# Design review: an antibody Fv against bacteriophage lambda head decoration protein D

Target, protein D: MSELSKSLGTMEYDGLIADINPKLVVSGGTLRKLGAAGTIKRGTILAKSGGTAGDNKLVALGTAASGDTETLTAYAILCDDVEVGTTDDVTVPVYLAGCFNLNKCVTINDHTITEAEKDALRNGGIFFKAAAPAL

Starting Fv, with each chain numbered sequentially: VH: EVQLVQSGAEVKKPGSSVKVSCKASGGIFGRYKFSWVRQAPGQGLEWMGVIIPSADITNYAQKFQGRVTITADESTSTAYMELSSLRSEDTAVYYCARRPLIELENTNIYWGQGTLVTVSS VL: NFMLTQPHSVSESPGKTVTISCTRSSGSIGGSNVQWYQQRPGSAPTTVIYENTKRQSGVPDRFSGSIDSSSNSASLTISGLKTEDEADYYCQSSEPFSPSRVFGGGTKLTVL

All structures, and the effects of all sequence changes, were inferred from computational predictions rather than measured.

## Light N33S/R101T

Light N33S/R101T was predicted to impair binding severely compared with the starting design, which remained the incumbent. Light N33 in CDR-L1 had rested against target N109 and hydrogen-bonded to its backbone, while light R101 in CDR-L3 had formed a salt bridge with target D110. The mutant could not be placed reliably on the target. Shorter, neutral side chains probably could not keep those interactions, but the two effects were not separable.

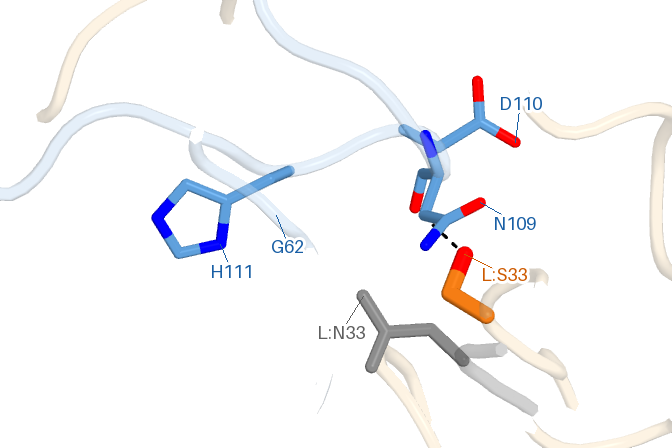
Light N33S near target G62, N109, D110 and H111, with the old side chain gray, the new one orange and target residues blue. The close-ups each come from a single predicted structure, whose polar contacts are dashed; a bond that most other predictions lack is treated as absent in the text.

## Heavy R31D

With the incumbent as the baseline, heavy R31D sharply lowered predicted affinity. The arginine, in CDR-H1, had lain against target A131, and no dependable binding geometry emerged with aspartate. Losing the long side chain or reversing its charge may have mattered, although that modest contact hardly explained so large a drop.

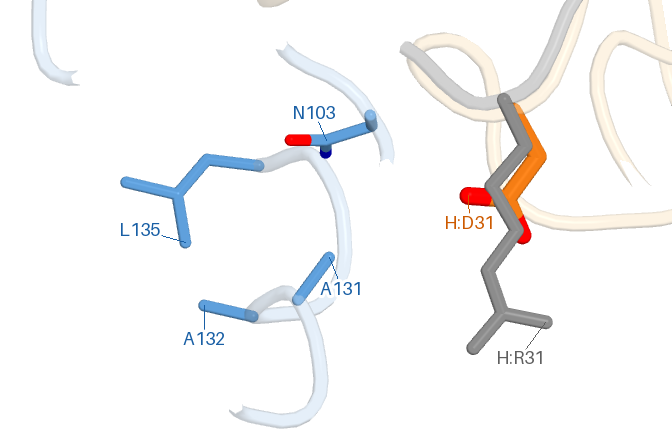
Heavy R31D with target N103, A131, A132 and L135.

## Light R101Y

When light R101Y was introduced, modelled binding weakened greatly. Tyrosine could not reproduce the arginine's salt bridge to target D110, and the mutant's position on the target was uncertain. Together with the earlier threonine mutant, this suggested that the site needed a positive charge for which bulk was no substitute.

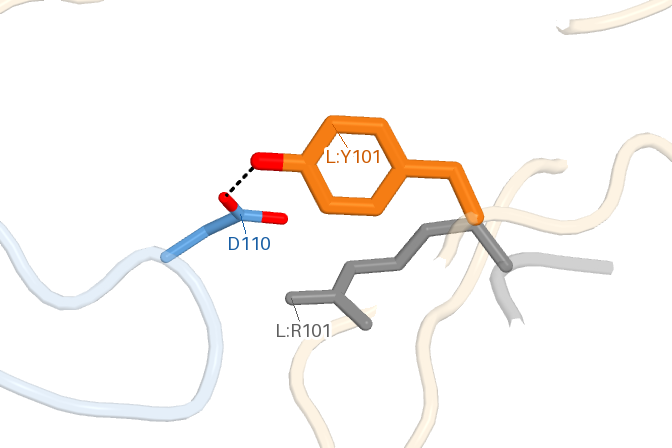
Light R101Y beside target D110.

## Heavy K33Q

Taken alone, heavy K33Q was expected to bind more tightly than the starting design, and it became the incumbent. This CDR-H1 position exchanged a salt bridge to target D110 for a hydrogen bond. Heavy R99 gained a salt bridge to that aspartate, while heavy I102 lost its packing against target I113.

With heavy R99 and light R101 already near target D110, the lysine may have supplied surplus positive charge. A neutral amide plausibly preserved a polar contact while letting heavy R99 pair with the carboxylate.

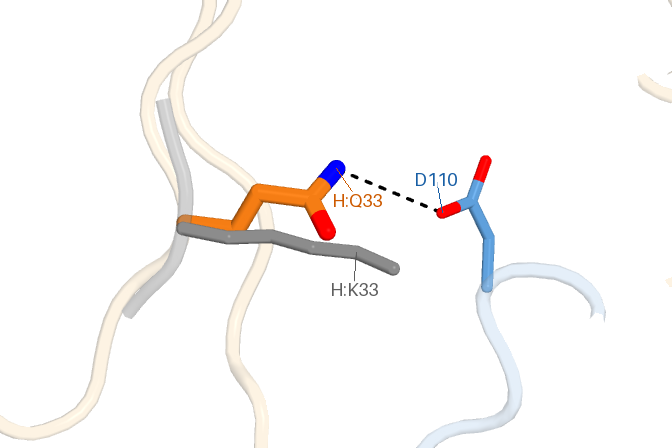
Heavy K33Q beside target D110.

## Heavy E103D

For predicted binding, heavy E103D was strongly detrimental. The CDR-H3 glutamate had paired backbone to backbone with target I113, packed against target T114 and hydrogen-bonded to the backbone of target E115. The mutant yielded no trustworthy complex. Aspartate retained the charge but was a methylene shorter, so reach appeared to matter here.

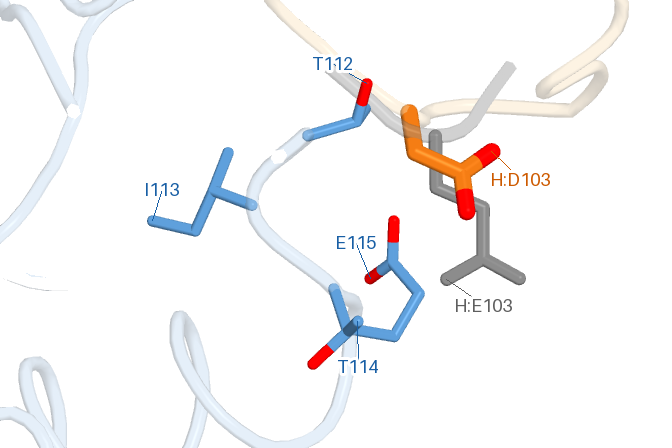
Heavy E103D alongside target T112, I113, T114 and E115.

## Heavy S54Y

The prediction for heavy S54Y was greatly impaired binding. Like serine, tyrosine at this CDR-H2 position packed against target N103 and used its own backbone to bond with target K104. However, the hydrogen bond to the backbone of target N103 disappeared, and renewed packing of heavy I102 against target I113 did not compensate. The site seemed to suit a small side chain with its hydroxyl close to the main chain.

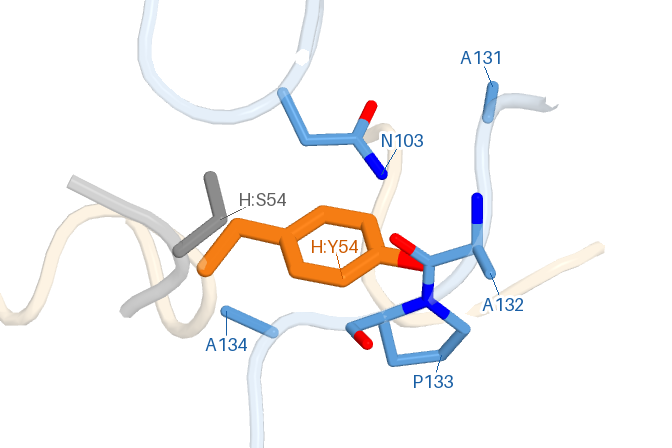
Heavy S54Y with target N103 and A131 through A134.

## Light P96S

Relative to the incumbent, light P96S lowered computed affinity. The CDR-L3 proline had only grazed target I108 and N109, whereas serine formed a hydrogen bond with target N109. The contacts therefore did not explain the loss. One possibility was that proline's restraint on the loop was worth more than the added bond.

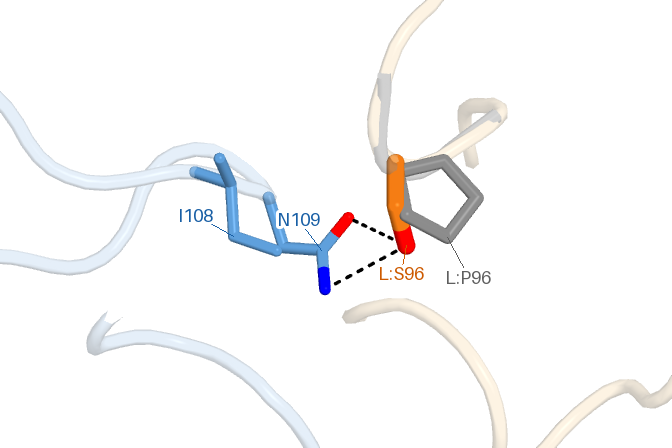
Light P96S next to target I108 and N109.

## Heavy I102V / light S94N

With heavy I102V and light S94N introduced together, predicted binding improved, and both joined heavy K33Q in the incumbent. In CDR-H3, isoleucine had packed only against target L102, while the smaller valine also met target I113 and K118. In CDR-L3, serine had scarcely reached target N109, while asparagine packed against it and made a hydrogen bond.

Valine may have seated more snugly, and the longer amide probably suited the target's asparagine. Neither change was tried alone, so the gain belonged to the pair.

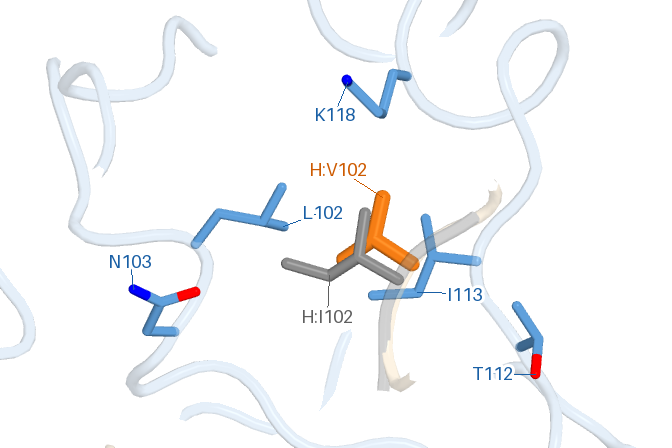
Heavy I102V among target L102, N103, T112, I113 and K118.

## Heavy E103H

The heavy E103H mutant was expected to bind far less tightly than the incumbent. Glutamate's contacts with target I113, T114 and E115 gave way to an unresolved binding arrangement. Since neither histidine nor aspartate could stand in, the position probably depended on a carboxylate held at glutamate's length, where it could accept a hydrogen bond from the target backbone.

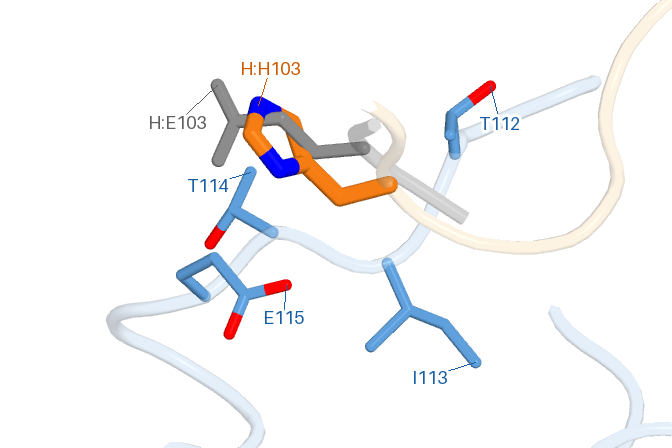
Heavy E103H alongside target T112, I113, T114 and E115.

## Light N33Y

Light N33Y was roughly neutral for predicted binding and was not carried forward. Tyrosine gave up asparagine's bond to the backbone of target N109 but still packed against that residue. It also bonded to the backbones of target G62 and T63 and lay against target G62 and A64.

Elsewhere, heavy P100 and T107 gained packing against target T112, heavy S54 lost its bond and packing with target N103, and heavy R99 lost its salt bridge to target D110. The gains and losses apparently cancelled.

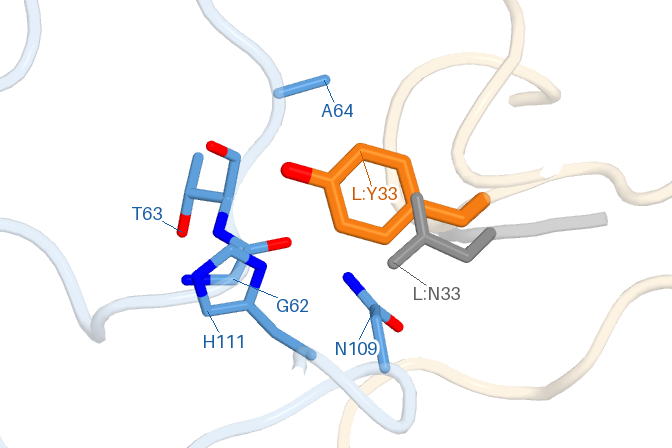
Light N33Y with target G62, T63, A64, N109 and H111.

## Heavy Q33Y/D56G

Heavy Q33Y/D56G impaired modelled binding. In this incumbent, heavy Q33 only brushed target D110, and tyrosine made similarly faint contact with target T107 and D110. Heavy position 56, in CDR-H2, had no consistent target contact before or after. Heavy R99, however, lost its salt bridge to target D110 and its hydrogen bond to target T112. Either the bulky ring or a loop loosened by glycine could have disturbed that arginine.

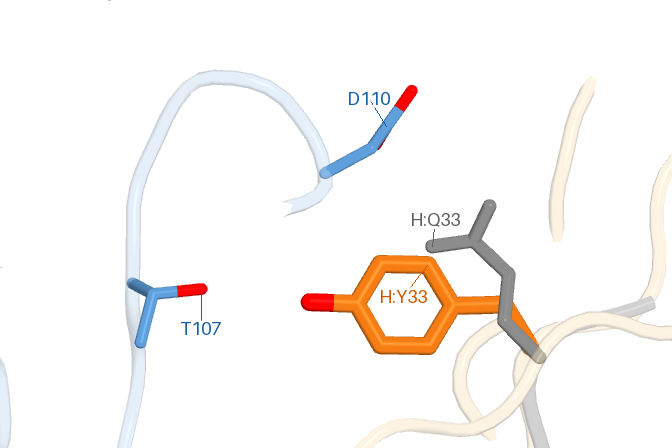
Heavy Q33Y near target T107 and D110.

## Heavy R99Y / light N33S

Against the incumbent, heavy R99Y with light N33S greatly reduced predicted affinity. Heavy R99 in CDR-H3 had held target D110 through a salt bridge, packing and a bond to its backbone, and had also bonded to target T112. Light N33 had engaged target N109. The Fv now adopted another orientation, in which neither new residue maintained contact with the target. Either change could have driven the shift.

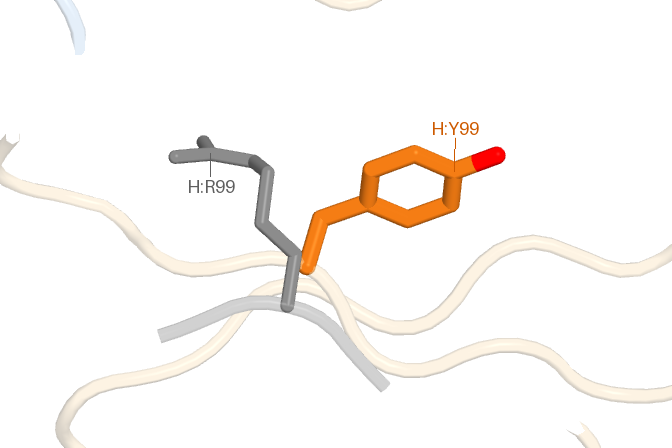
Heavy R99Y, with the old binder superposed on the new pose and no target residue near enough to draw.

## Heavy R99V

Once heavy R99V was introduced, computed binding became much weaker. Valine offered neither the charge nor the hydrogen-bond donors with which arginine had engaged target D110 and T112, and no convincing placement was found. This single change showed that replacing heavy R99 could by itself produce a large predicted loss.

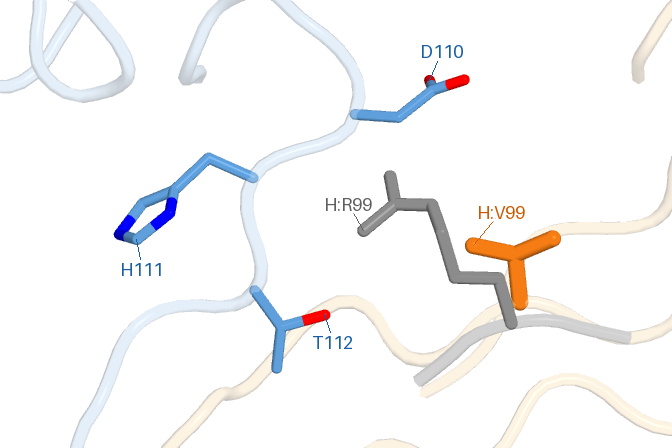
Heavy R99V overlaid on the earlier design's pose, with target D110, H111 and T112.

## Light P96M

On its own, light P96M was predicted to bind about as tightly as the incumbent, which was retained. Proline had skimmed target I108 and N109, whereas methionine lightly touched target F127 in a different binding arrangement. Because the Fv had moved, the tie was weak evidence that methionine suited the original interface.

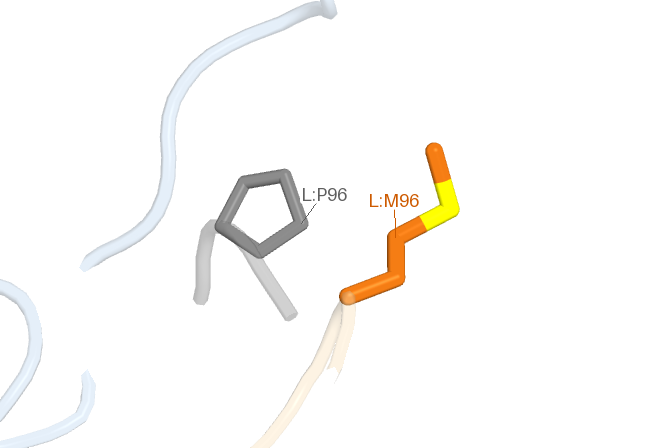
Light P96M, with the old binder superposed on the new pose and no target residue within drawing distance.

## Light N33E/P96L

Light N33E/P96L was highly detrimental to modelled binding. Light N33 had bonded to and packed against target N109, with light P96 at the fringe of target I108 and N109. The mutant complex was too uncertain to assign contacts. An acid near target D110 might have been repelled, or leucine might have altered CDR-L3, but the pair did not distinguish these explanations.

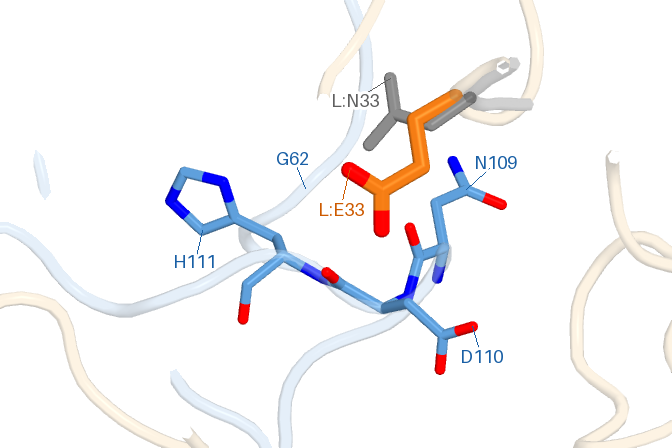
Light N33E overlaid on the earlier design's pose, with target G62, N109, D110 and H111.

## Heavy R99N / light S32T

Heavy R99N with light S32T was computed to impair binding severely. Asparagine kept none of the arginine's interactions with target D110 and T112. At light position 32 in CDR-L1, threonine made the same marginal contact with target N109 as serine had. The missing arginine was the likelier cause, consistent with the tyrosine and valine mutants at that position.

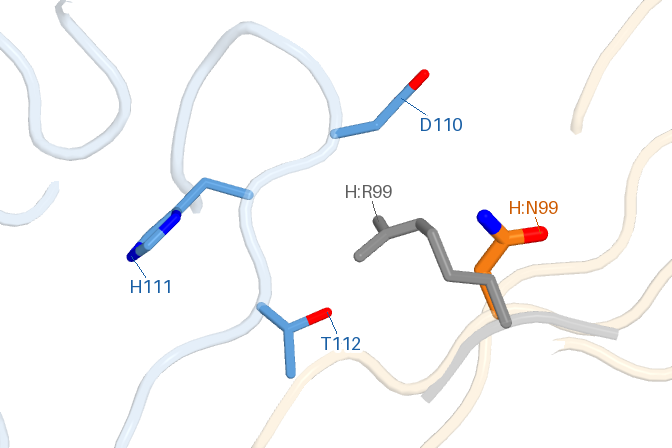
Heavy R99N near target D110, H111 and T112.

## Light S32Y

Compared with the incumbent, light S32Y raised predicted affinity and was kept. Tyrosine, like serine, made only glancing contact with target N109, so its own contacts did not explain the gain. Elsewhere, heavy I57 began to pack against target K41, and the backbone of light N33 gained a hydrogen bond to target N109. The ring may have acted indirectly, by adjusting CDR-L1 or the seating of the Fv.

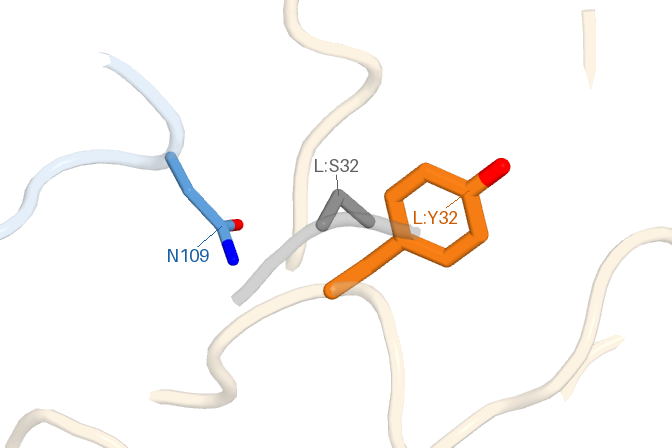
Light S32Y beside target N109.

## Heavy K33Q/I102V with light S32Y/S94N

The best design carried heavy K33Q/I102V and light S32Y/S94N. It was predicted to bind far better than the starting Fv, with a confidently modelled interface.

Final Fv: VH: EVQLVQSGAEVKKPGSSVKVSCKASGGIFGRYQFSWVRQAPGQGLEWMGVIIPSADITNYAQKFQGRVTITADESTSTAYMELSSLRSEDTAVYYCARRPLVELENTNIYWGQGTLVTVSS VL: NFMLTQPHSVSESPGKTVTISCTRSSGSIGGYNVQWYQQRPGSAPTTVIYENTKRQSGVPDRFSGSIDSSSNSASLTISGLKTEDEADYYCQSNEPFSPSRVFGGGTKLTVL

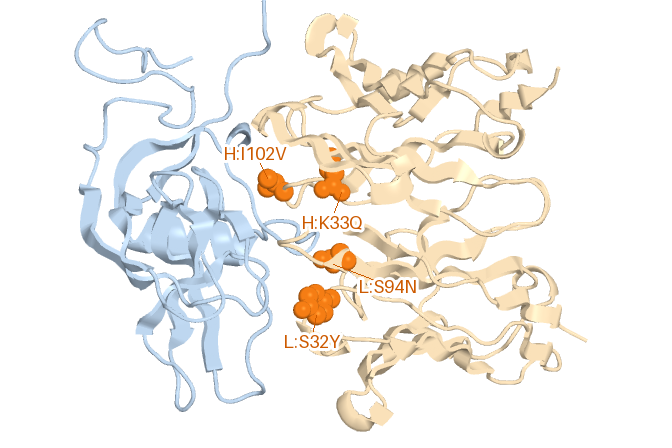
The whole final complex, with the target pale blue, the binder pale orange and side chains that differ from the start as orange spheres.

The predictions favored a binder built around target N109 through E115. At target D110, they preferred arginines at heavy 99 and light 101, with a neutral glutamine at heavy 33. Target N109 was met by the amides of light N33 and N94 and the backbone of light G31, while light E51 engaged target H111 and T112. The CDR-H3 backbone bonded to target T112 and I113, and heavy 103 needed glutamate's full reach toward target E115.

Around this polar core, the favored design kept a small hydroxyl at heavy 54, tyrosine at light 32 and proline at light 96. Nonpolar packing came from heavy V102 and I57, and from light F97 against target L34, I40 and I108, although heavy I57 and light F97 were never varied.

The predictions argued against replacing either arginine at target D110, shortening or neutralizing heavy E103, adding bulk at heavy 54 or putting an acid at heavy 31. They also gave no reward to new contacts that came at the expense of the existing bonds to target N103 and D110.